# Editing an antibody Fv against a FeoA-like domain

The target was a FeoA-like domain-containing protein from the Terrabacteria group, a member of a family associated with ferrous iron transport. Its site combined a protruding aromatic loop with an arginine-rich flank.

Target sequence: MINALITLHHFDQLEQPVAARLHSLGLTEGSKILLLQRYPFHGPVIIESNHQRIALRYRIFSILTQPPRGNFHGNRTDW

Starting Fv: VH: EVKLLESGGGLVKPGGSLKLSCTASGITFSLGWSSWVRQIPEKRLEWVASINYQGNKHYPDSVAGRFTISRDNVRNILYLQMSSLRSEDTALYYCAREDYDSYWGQGTLVTVSS VL: DIVMTQAAFSNPVTLGTSASISCRSTKSLLFAPDIISLYWYLQKPGQSPQLLIYQLSDRSSGVPNRFSSSGSGTDFTLRISRVEAEDVGVYYCAQNVGYPVTFGGGTKLEIK

Folding the sequences together gives this model.
């Protein structure tokens, strides 16, 4: 099981309304979150930030957890 | 390049048992959700088992108690142990990685017939 | 169990025109605000299923933007603009809002 802190990046790659909604939930560039649950079949991702549980669309989680721009270490399984 | 290859299908009589295997390259089963999905040719797809990165297993009522999903993390092999087989279990069985990625094998045919 | 219902055949379409495929569920597929757990798969002749769209509207990697999906509640539509010969196959909707994961019966896309 993985309870490591994950750092969010790449909010500039999101559509403006999506980024704004995440900011209203307290998520911003550099935020650290815990990955609580992934569902099968490209299902939602449940994270914890500031003692709150937040469901993210898989696409959004995927974007926010990419390696920082200009330094990629292979595939996304490395988070 | 990711490849999933199922094996172990065949003809078996009702009440019999069969163990399917899925070998993989390019993905690691223990890092995500892996599943078995079956299909009667040109008919509905049916999910039959999933195992997650923590080893938690899930089944629909139609196979619960008769099928067991498992994996060998050292050899990177996914298994489906089937027992008390019935004619309605006849199908092409796909191994699928459905997590942050989506890869399916080509399937292995299981025929349950007298 | 949530039943997913599709017509077995689409109306035949001319290459380069648009096609629509409908799917209905017996229960709402809303998982959370702004997350609807509806999925579309394509099974091309002789191939295994491939994921096209997840969570109602997000395209899988490599899927062109001429594929789109919309809907709400229990009624959903996959749209394919500018249909190409390689789009022939059977399209399945599926849900993963709860166990068991269930698939529709499939809709065969025909080119006239």
């Amino acid at each position: 099981m993985i309870n490591a802190l994950i750092t969010l990046h790449h909010f500039d790659q999101l559509e403006q309304p999506v980024a704004a909604r995440l900011h209203s939930l307290g998520l911003t560039e550099g935020s650290k979150i815990l990955l609580l649950q992934r569902y099968p079949f490209h299902g939602p991702v449940i994270i914890e930030s500031n003692h709150q549980r937040i469901a993210l669309r898989y696409r959004i989680f995927s974007i926010l957890t990419q390696p920082p721009r200009g330094n990629f270490h292979g595939n996304r399984t490395d988070w | 390049e990711v490849k999933l290859l199922e094996s172990g299908g065949g003809l078996v009589k009702p009440g019999g048992s069969l163990k399917l295997s899925c070998t993989a390259s390019g993905i690691t089963f223990s890092l995500g959700w892996s599943s078995w999905v079956r299909q009667i040719p040109e008919k509905r797809l049916e999910w039959v088992a999933s195992i997650n990165y923590q080893g938690n297993k899930h089944y629909p009522d139609s196979v619960a108690g008769r099928f067991t999903i498992s994996r060998d993390n050292v050899r990177n092999i996914l298994y489906l142990q089937m027992s008390s087989l019935r004619s309605e279990d006849t199908a092409l069985y796909y191994c699928a990685r459905e997590d942050y990625d989506s890869y399916w094998g080509q399937g292995t045919l299981v025929t349950v017939s007298s | 169990d949530i039943v997913m219902t599709q017509a077995a055949f689409s109306n035949p379409v001319t290459l380069g025109t648009s096609a629509s495929i409908s799917c209905r569920s017996t229960k709402s597929l809303l998982f959370a605000p702004d997350i609807i757990s509806l999925y579309w798969y394509l099974q091309k002749p002789g191939q295994s299923p491939q994921l096209l769209i997840y969570q109602l509207s997000d395209r899988s990697s490599g899927v062109p933007n001429r594929f789109s999906s919309s809907g709400s509640g229990t009624d959903f539509t996959l749209r394919i603009s500018r249909v190409e010969a390689e789009d022939v196959g059977v399209y399945y909707c599926a849900q993963n809002v709860g166990y068991p994961v269930t698939f529709g019966g499939g809709t065969k896309l025909e080119i006239k």

All structures and binding outcomes here were predictions, with no measured affinities behind them. Binder residues are marked VH or VL, and unmarked residues belong to the target. Numbering is sequential along each chain and follows no antibody scheme.

In the starting model, the loop bearing Phe41 and His42 lay between VH and VL. VH met Arg38, while VL covered Pro44 and faced Arg57 and Arg59. Each round edited the incumbent, the best design so far.

## Round 1

With tryptophan in place of both VH Gln54 and VL Ile35, the Fv was predicted to bind far less strongly. VH Gln54 had made no steady contact, whereas VL Ile35, in CDR-L1, had packed against Pro44, Ala55, Leu56 and Arg57. The variant could not be placed reliably. Crowding of that patch was plausible, but neither edit was tested alone.

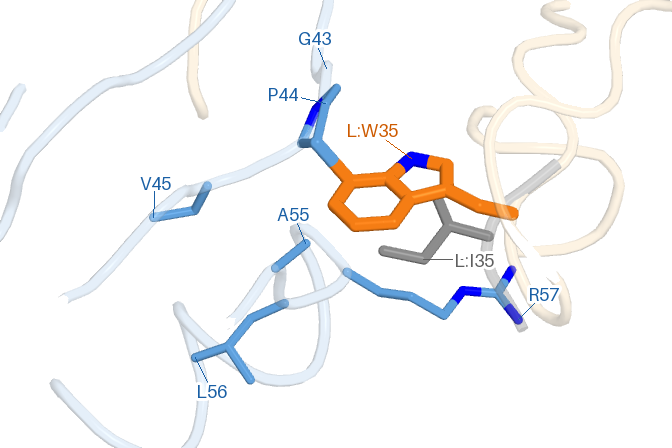
Tryptophan in place of VL Ile35 near Pro44, Ala55 and Leu56, with the old side chain gray, the new one orange and target residues blue. In every panel, a dashed line is a polar contact in that particular model; some don't hold up in repeat predictions, and the text doesn't count them.

## Round 2

As long as it carried isoleucine in place of VL Phe31 and glutamate in place of VL Gln55, the Fv was expected to underperform the incumbent. The phenylalanine had covered Tyr39, Pro44 and Ile46, but isoleucine reached only Pro44. The glutamate kept glutamine's hydrogen bonds and added packing against Tyr58. Lost nonpolar coverage was the more visible cost, although either edit could have contributed.

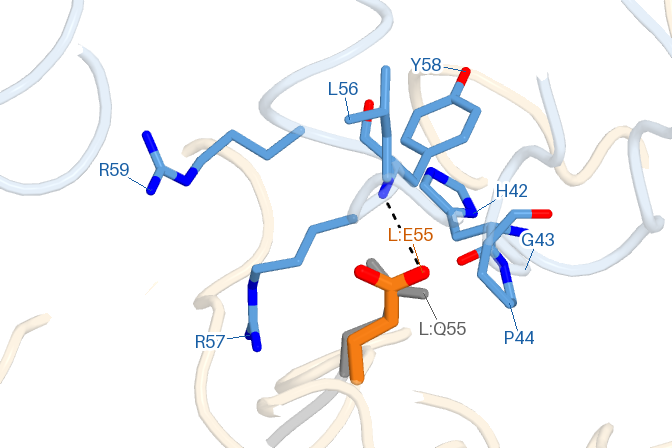
Glutamate in place of VL Gln55, with Arg57 and Tyr58.

## Round 3

CDR-H3 received methionine in place of VH Asp99 and isoleucine in place of VH Tyr100. The predicted grip was thereby loosened. Methionine gave up a salt bridge to Arg38 and packed against Asp78, while isoleucine kept contact with Arg76 but left Tyr58. VH Glu98 and VL Tyr39 also lost hydrogen bonds to the Phe41 backbone, suggesting that the pair disturbed the hold on the loop.

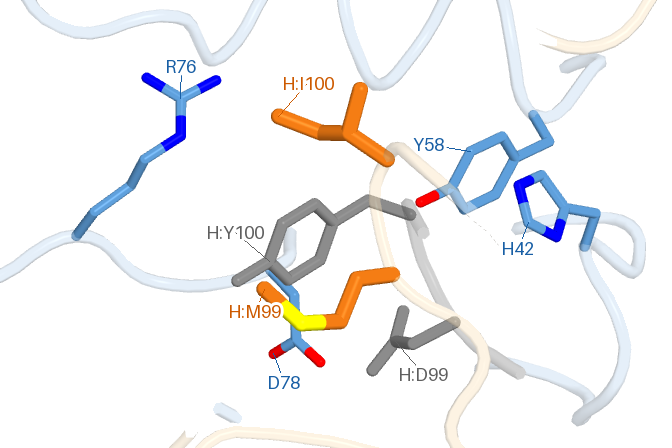
Methionine and isoleucine in place of VH Asp99 and VH Tyr100 near His42, Tyr58, Arg76 and Asp78, with the old binder laid onto the new pose.

## Round 4

When alanine stood in place of VL Asp58, predicted binding was far weaker. This CDR-L2 aspartate had formed salt bridges with Arg57 and Arg59, which a methyl group cannot do. No dependable model of the complex emerged, implying that the charge pairing helped to locate the Fv.

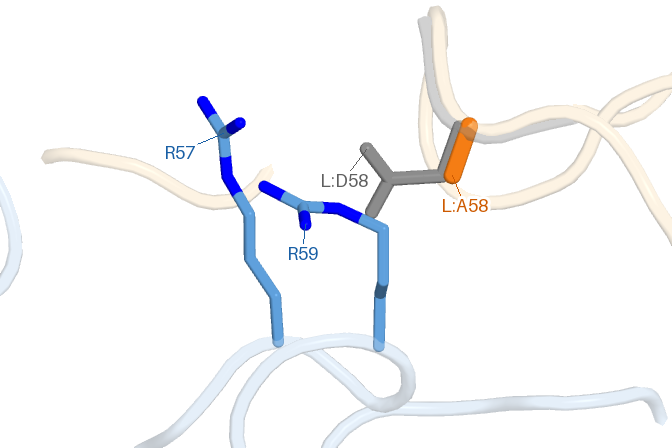
Alanine in place of VL Asp58, with Arg57 and Arg59.

## Round 5

With tyrosine in place of VL Ile35, the Fv was expected to fall far behind the incumbent. The compact isoleucine had fitted against Pro44, Ala55 and Leu56, whereas the variant had no well-defined binding position. This edit stood alone and, like round 1, suggested that the patch had little room for a large ring.

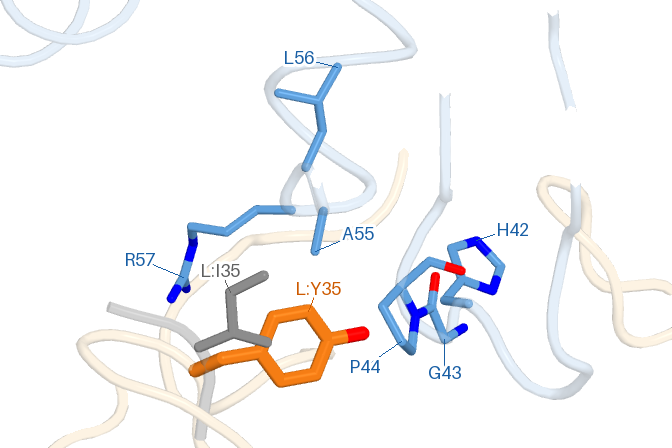
Tyrosine in place of VL Ile35, with Pro44, Ala55, Leu56 and Arg57.

## Round 6

The Fv took valine in place of VH Gln54 and glutamate in place of VL Asp34. Its predicted grip stayed about the same. Valine merely grazed Ile2. Glutamate preserved the salt bridge to Arg21 and the main-chain hydrogen bond to Arg57, adding some packing against Arg21. Either acid length apparently served here, and the incumbent was retained.

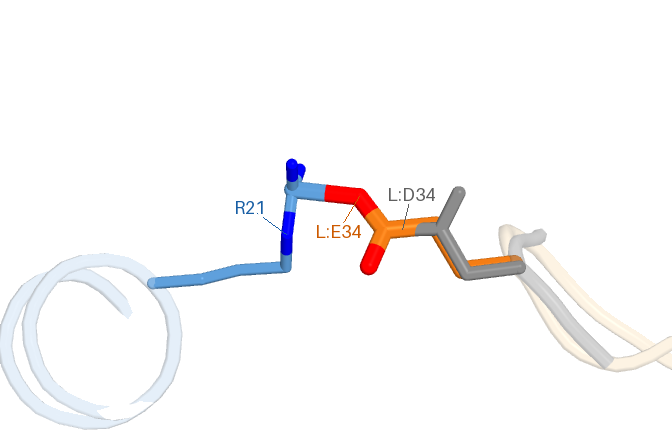
Glutamate in place of VL Asp34, with Arg21.

## Round 7

Given aspartate in place of VH Tyr100 and arginine in place of VL Gln55, the Fv was predicted to bind far less strongly. The tyrosine had packed against Tyr58 and Arg76, and the glutamine had hydrogen-bonded with Arg57 and Tyr58. The resulting complex was too uncertain to interpret. Losing the ring and bringing positive charge near Arg57 were both possible causes.

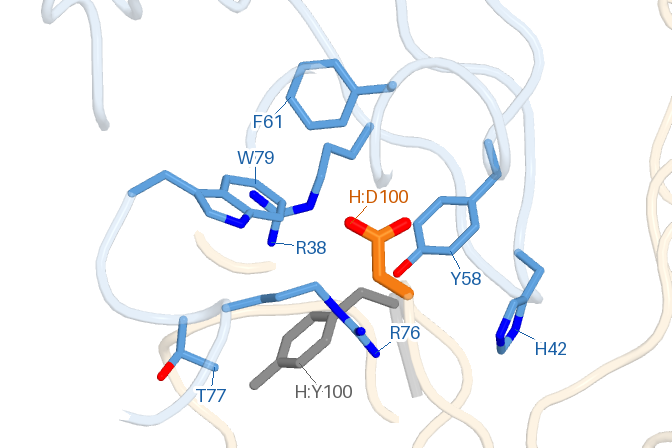
Aspartate in place of VH Tyr100 near Tyr58 and Arg76, with the variant laid onto the earlier design's pose.

## Round 8

With aspartate in place of VH Glu98, the Fv was expected to outbind the incumbent. Glutamate had contacted Phe41 and hydrogen-bonded to His42. Aspartate gave up a main-chain bond to Phe41 but packed against both residues and bonded to the backbone and side chain of His42. The shorter acid apparently fitted the loop better, even though VH Asp99 lost its salt bridge to Arg38. This variant became the incumbent.

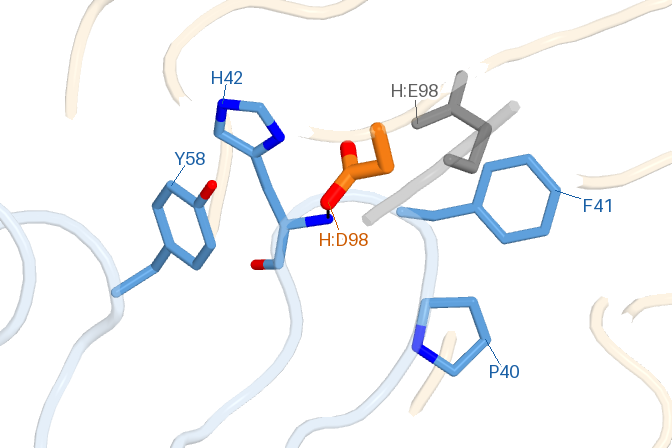
Aspartate in place of VH Glu98, with Phe41 and His42.

## Round 9

The Fv was altered by leucine in place of VH Asp98. Its modelled grip was thereby greatly loosened. Leucine still touched Phe41 but lost the His42 contacts, and VH Ser35 and VH Val37 no longer packed against Phe41. The salt bridge from VH Asp99 to Arg38 returned without rescuing the design. Position 98 of VH seemed to need a hydrogen-bonding side chain.

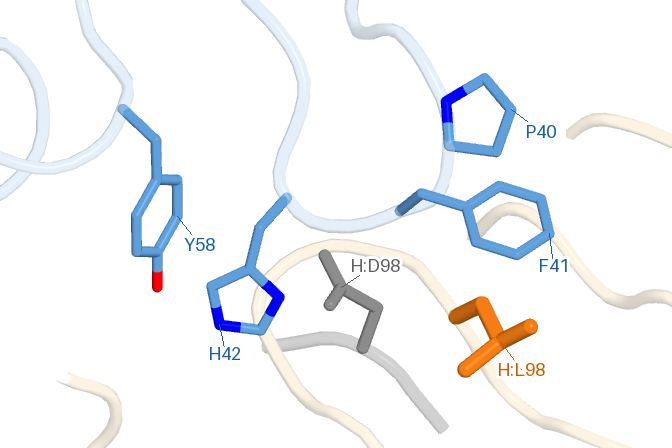
Leucine in place of VH Asp98, with Phe41 and His42.

## Round 10

When phenylalanine stood in place of VH Leu31, in CDR-H1, predicted binding was about as strong as before. Both residues packed against Thr77. A main-chain hydrogen bond to Arg38 disappeared, while VH Tyr100 gained contact with Gln66 and Pro67. These shifts may have offset each other, and leucine was kept.

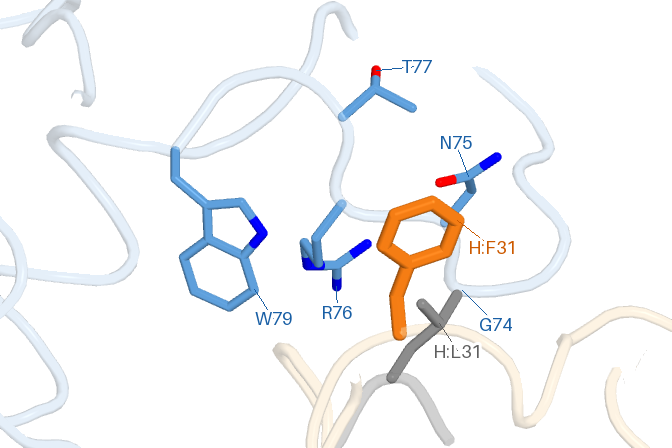
Phenylalanine in place of VH Leu31, with Arg76 and Thr77.

## Round 11

Carrying serine in place of VH Asp99 and aspartate in place of VL Ser57, the Fv was expected to outbind the incumbent by a wide margin. VH Asp99 had been contacting Asn75 and Arg76 in the target's C-terminal tail. Its replacement kept a main-chain bond to Tyr58 and hydrogen-bonded to Asp78, which an acid would tend to repel. VH Thr28 and VH Leu31 also gained tail contacts.

VL Ser57 had only brushed Arg57, whereas aspartate formed a salt bridge with it. Both edits plausibly improved charge complementarity, but their shares could not be separated. Both entered the new incumbent.

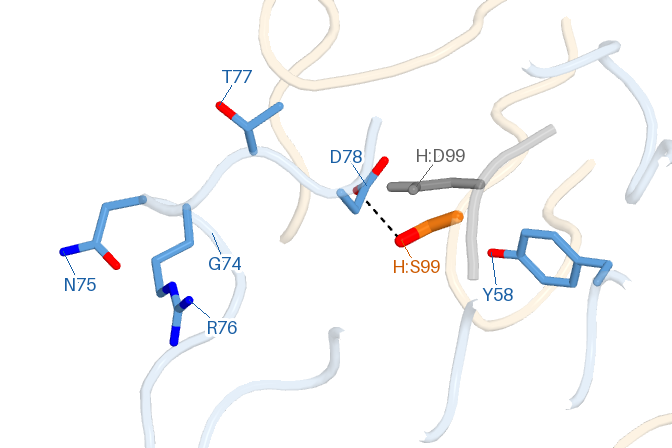
Serine in place of VH Asp99, with Tyr58, Asn75 and Asp78.

## Round 12

The Fv received leucine in place of VH Ser50 and isoleucine in place of VL Tyr99. Its predicted grip was thereby much loosened. Leucine packed against Pro40 and Phe41, which serine had scarcely reached, but isoleucine lost the tyrosine's contacts with Tyr39 and Pro40. Tail contacts shifted too. Either crowding beside the loop or loss of the CDR-L3 ring could have been responsible.

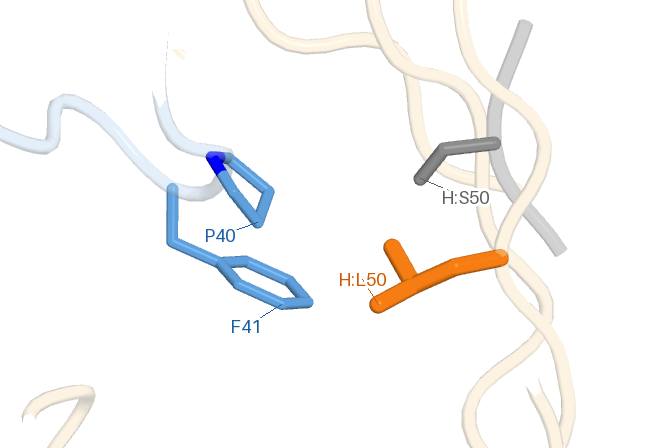
Leucine in place of VH Ser50, with Pro40 and Phe41.

## Round 13

With glutamate in place of VH Asp98 and leucine in place of VL Val101, the Fv was predicted to bind less strongly. The aspartate had by then acquired a salt bridge to Arg38. Glutamate kept this and the loop contacts, but main-chain hydrogen bonding to Arg38 was reduced. Leucine, like valine, packed against Phe41. The result agreed with round 8 in favoring the shorter acid, without isolating it.

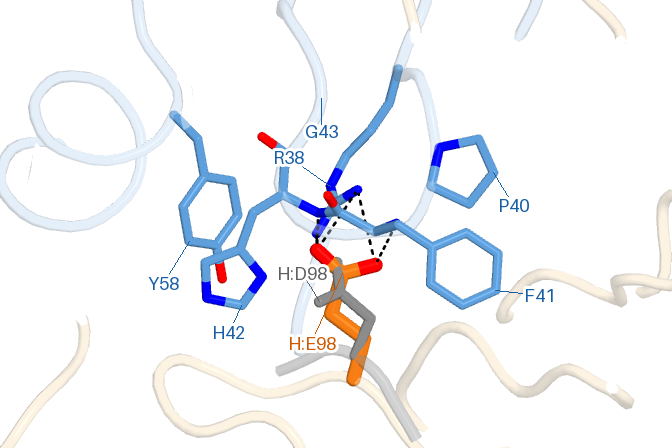
Glutamate in place of VH Asp98, with Arg38, Phe41 and His42.

## Round 14

As long as it included lysine in place of VH Leu31 and histidine in place of VH Ser102, the Fv was expected to trail the incumbent. Leucine had lain along Asn75, Arg76 and Thr77, with main-chain bonds to Asp78 and Trp79. Lysine kept only the Arg76 and Asp78 contacts. Histidine packed against Phe41, where serine had just skimmed His42. Reduced hold on the tail was one plausible cost.

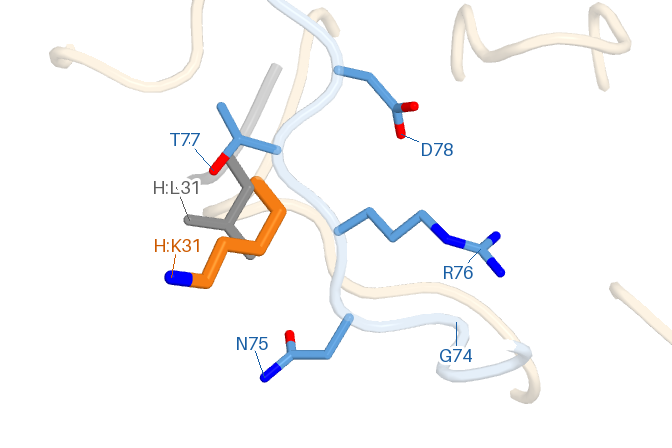
Lysine in place of VH Leu31, with Asn75, Arg76, Thr77 and Asp78.

## Round 15

CDR-L1 was altered by arginine in place of VL Tyr39. The computed grip was thereby loosened. Tyrosine had packed against His42 and hydrogen-bonded to its backbone, whereas arginine packed against Phe41 instead. Some CDR-H1 contacts with the tail also vanished. A rigid ring with a hydroxyl probably supported His42 better than a flexible chain.

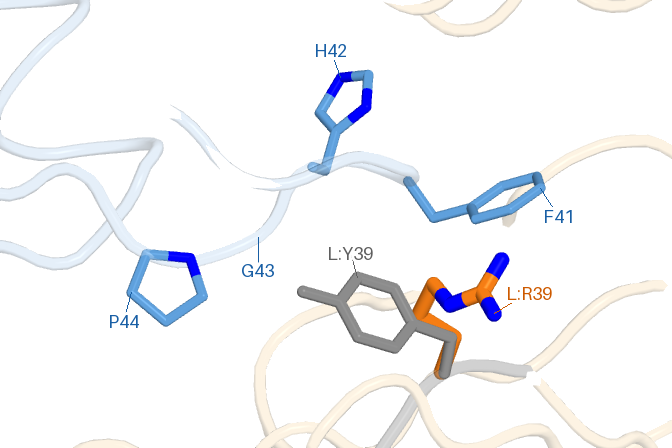
Arginine in place of VL Tyr39, with Phe41 and His42.

## Round 16

When valine stood in place of VL Gln55, predicted binding was far weaker. Glutamine had hydrogen-bonded to the backbones of His42, Gly43 and Tyr58, linking the loop to the neighboring helix. Valine kept only the Arg57 contacts. Its short, nonpolar side chain presumably left those backbone groups without a partner.

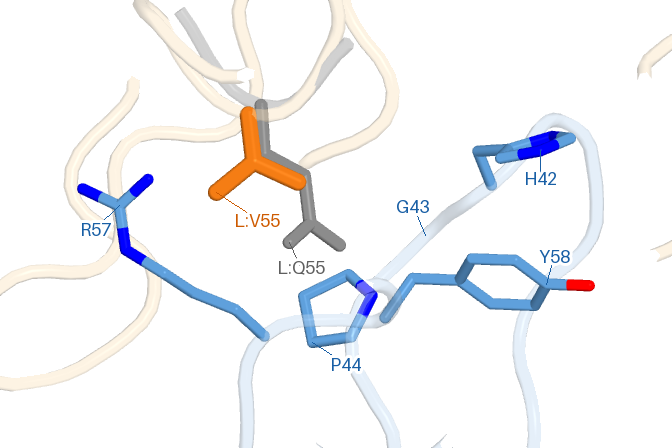
Valine in place of VL Gln55, with His42, Gly43, Arg57 and Tyr58.

## Round 17

With asparagine in place of VH Leu31 and methionine in place of VL Tyr39, the Fv was expected to underperform the incumbent. Asparagine gained a bond to the Arg76 backbone but lost Asn75 and Trp79. Methionine left His42 for Phe41, as arginine had in round 15. That recurring loss suggested a cause, although the asparagine could also have mattered.

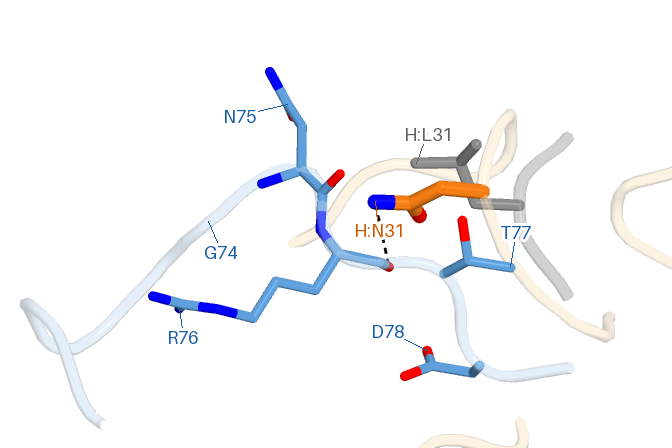
Asparagine in place of VH Leu31, with Asn75, Arg76, Thr77 and Asp78.

## Round 18

The Fv took histidine in place of VH Tyr100 and glutamine in place of the framework residue VL Tyr54. Its predicted grip was thereby loosened. VH Tyr100 had packed against Ser62, Gln66 and Asp78 and bonded to the Thr65 backbone, whereas histidine made only glancing contact. Glutamine exchanged packing against His42, Tyr58 and Arg59 for a hydrogen bond to His42. Together, the smaller side chains probably covered too little surface.

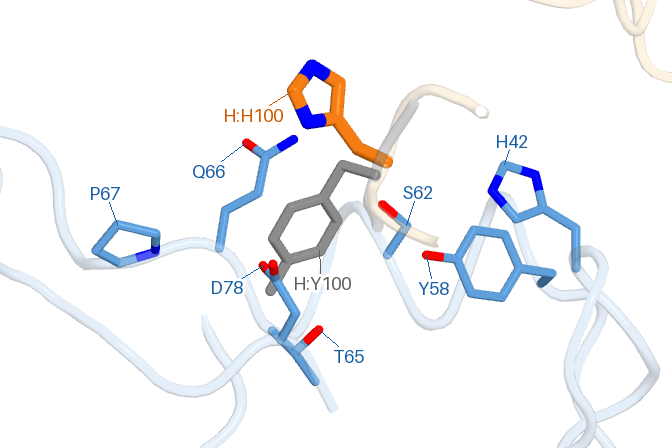
Histidine in place of VH Tyr100, with His42, Ser62, Thr65 and Gln66.

## The resulting design

The best design came from round 11 and carried VH Asp98, VH Ser99 and VL Asp57. It was predicted to bind far more strongly than the starting Fv, with a confidently modelled interface.

Final Fv: VH: EVKLLESGGGLVKPGGSLKLSCTASGITFSLGWSSWVRQIPEKRLEWVASINYQGNKHYPDSVAGRFTISRDNVRNILYLQMSSLRSEDTALYYCARDSYDSYWGQGTLVTVSS VL: DIVMTQAAFSNPVTLGTSASISCRSTKSLLFAPDIISLYWYLQKPGQSPQLLIYQLDDRSSGVPNRFSSSGSGTDFTLRISRVEAEDVGVYYCAQNVGYPVTFGGGTKLEIK

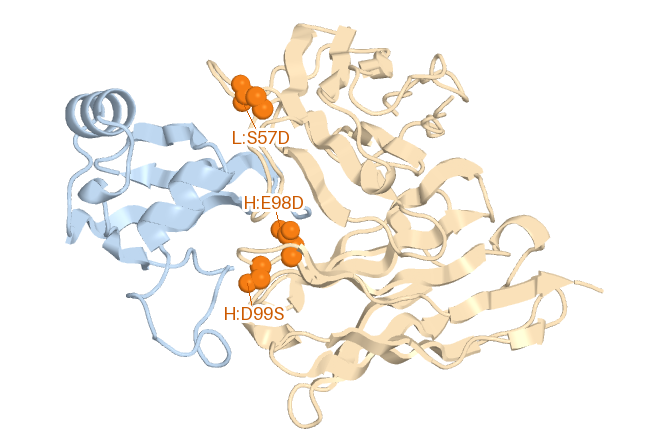
The final complex, with the target pale blue, the binder pale orange and side chains that differ from the start as orange spheres.

## What the target wants from a binder

The predictions favored enclosing Phe41 and His42 with a mixture of packing and hydrogen bonds. VH Val37, VH Trp47 and VL Val101 lined the space around Phe41. His42 was best served by a short acid at VH 98, tyrosine at VL 39 and glutamine at VL 55. Nonpolar replacements at VH 98 and VL 55 were especially costly.

Arg57 and Arg59 favored acidic partners, with aspartate at VL 58 the most clearly supported. Aspartate at VL 57 and a small, neutral hydroxyl at VH 99, facing Asp78, were favored as a pair.

The Pro44 patch suited compact isoleucine at VL 35, and large rings there were best avoided. Designs that gave up the rings at VL 31, VL 54, VL 99 or VH 100 all fared worse, though always alongside another edit. Along the tail, the predictions supported keeping a hydrophobic residue at VH 31. Overall, they favored matching charges and satisfying the loop's backbone over adding bulk.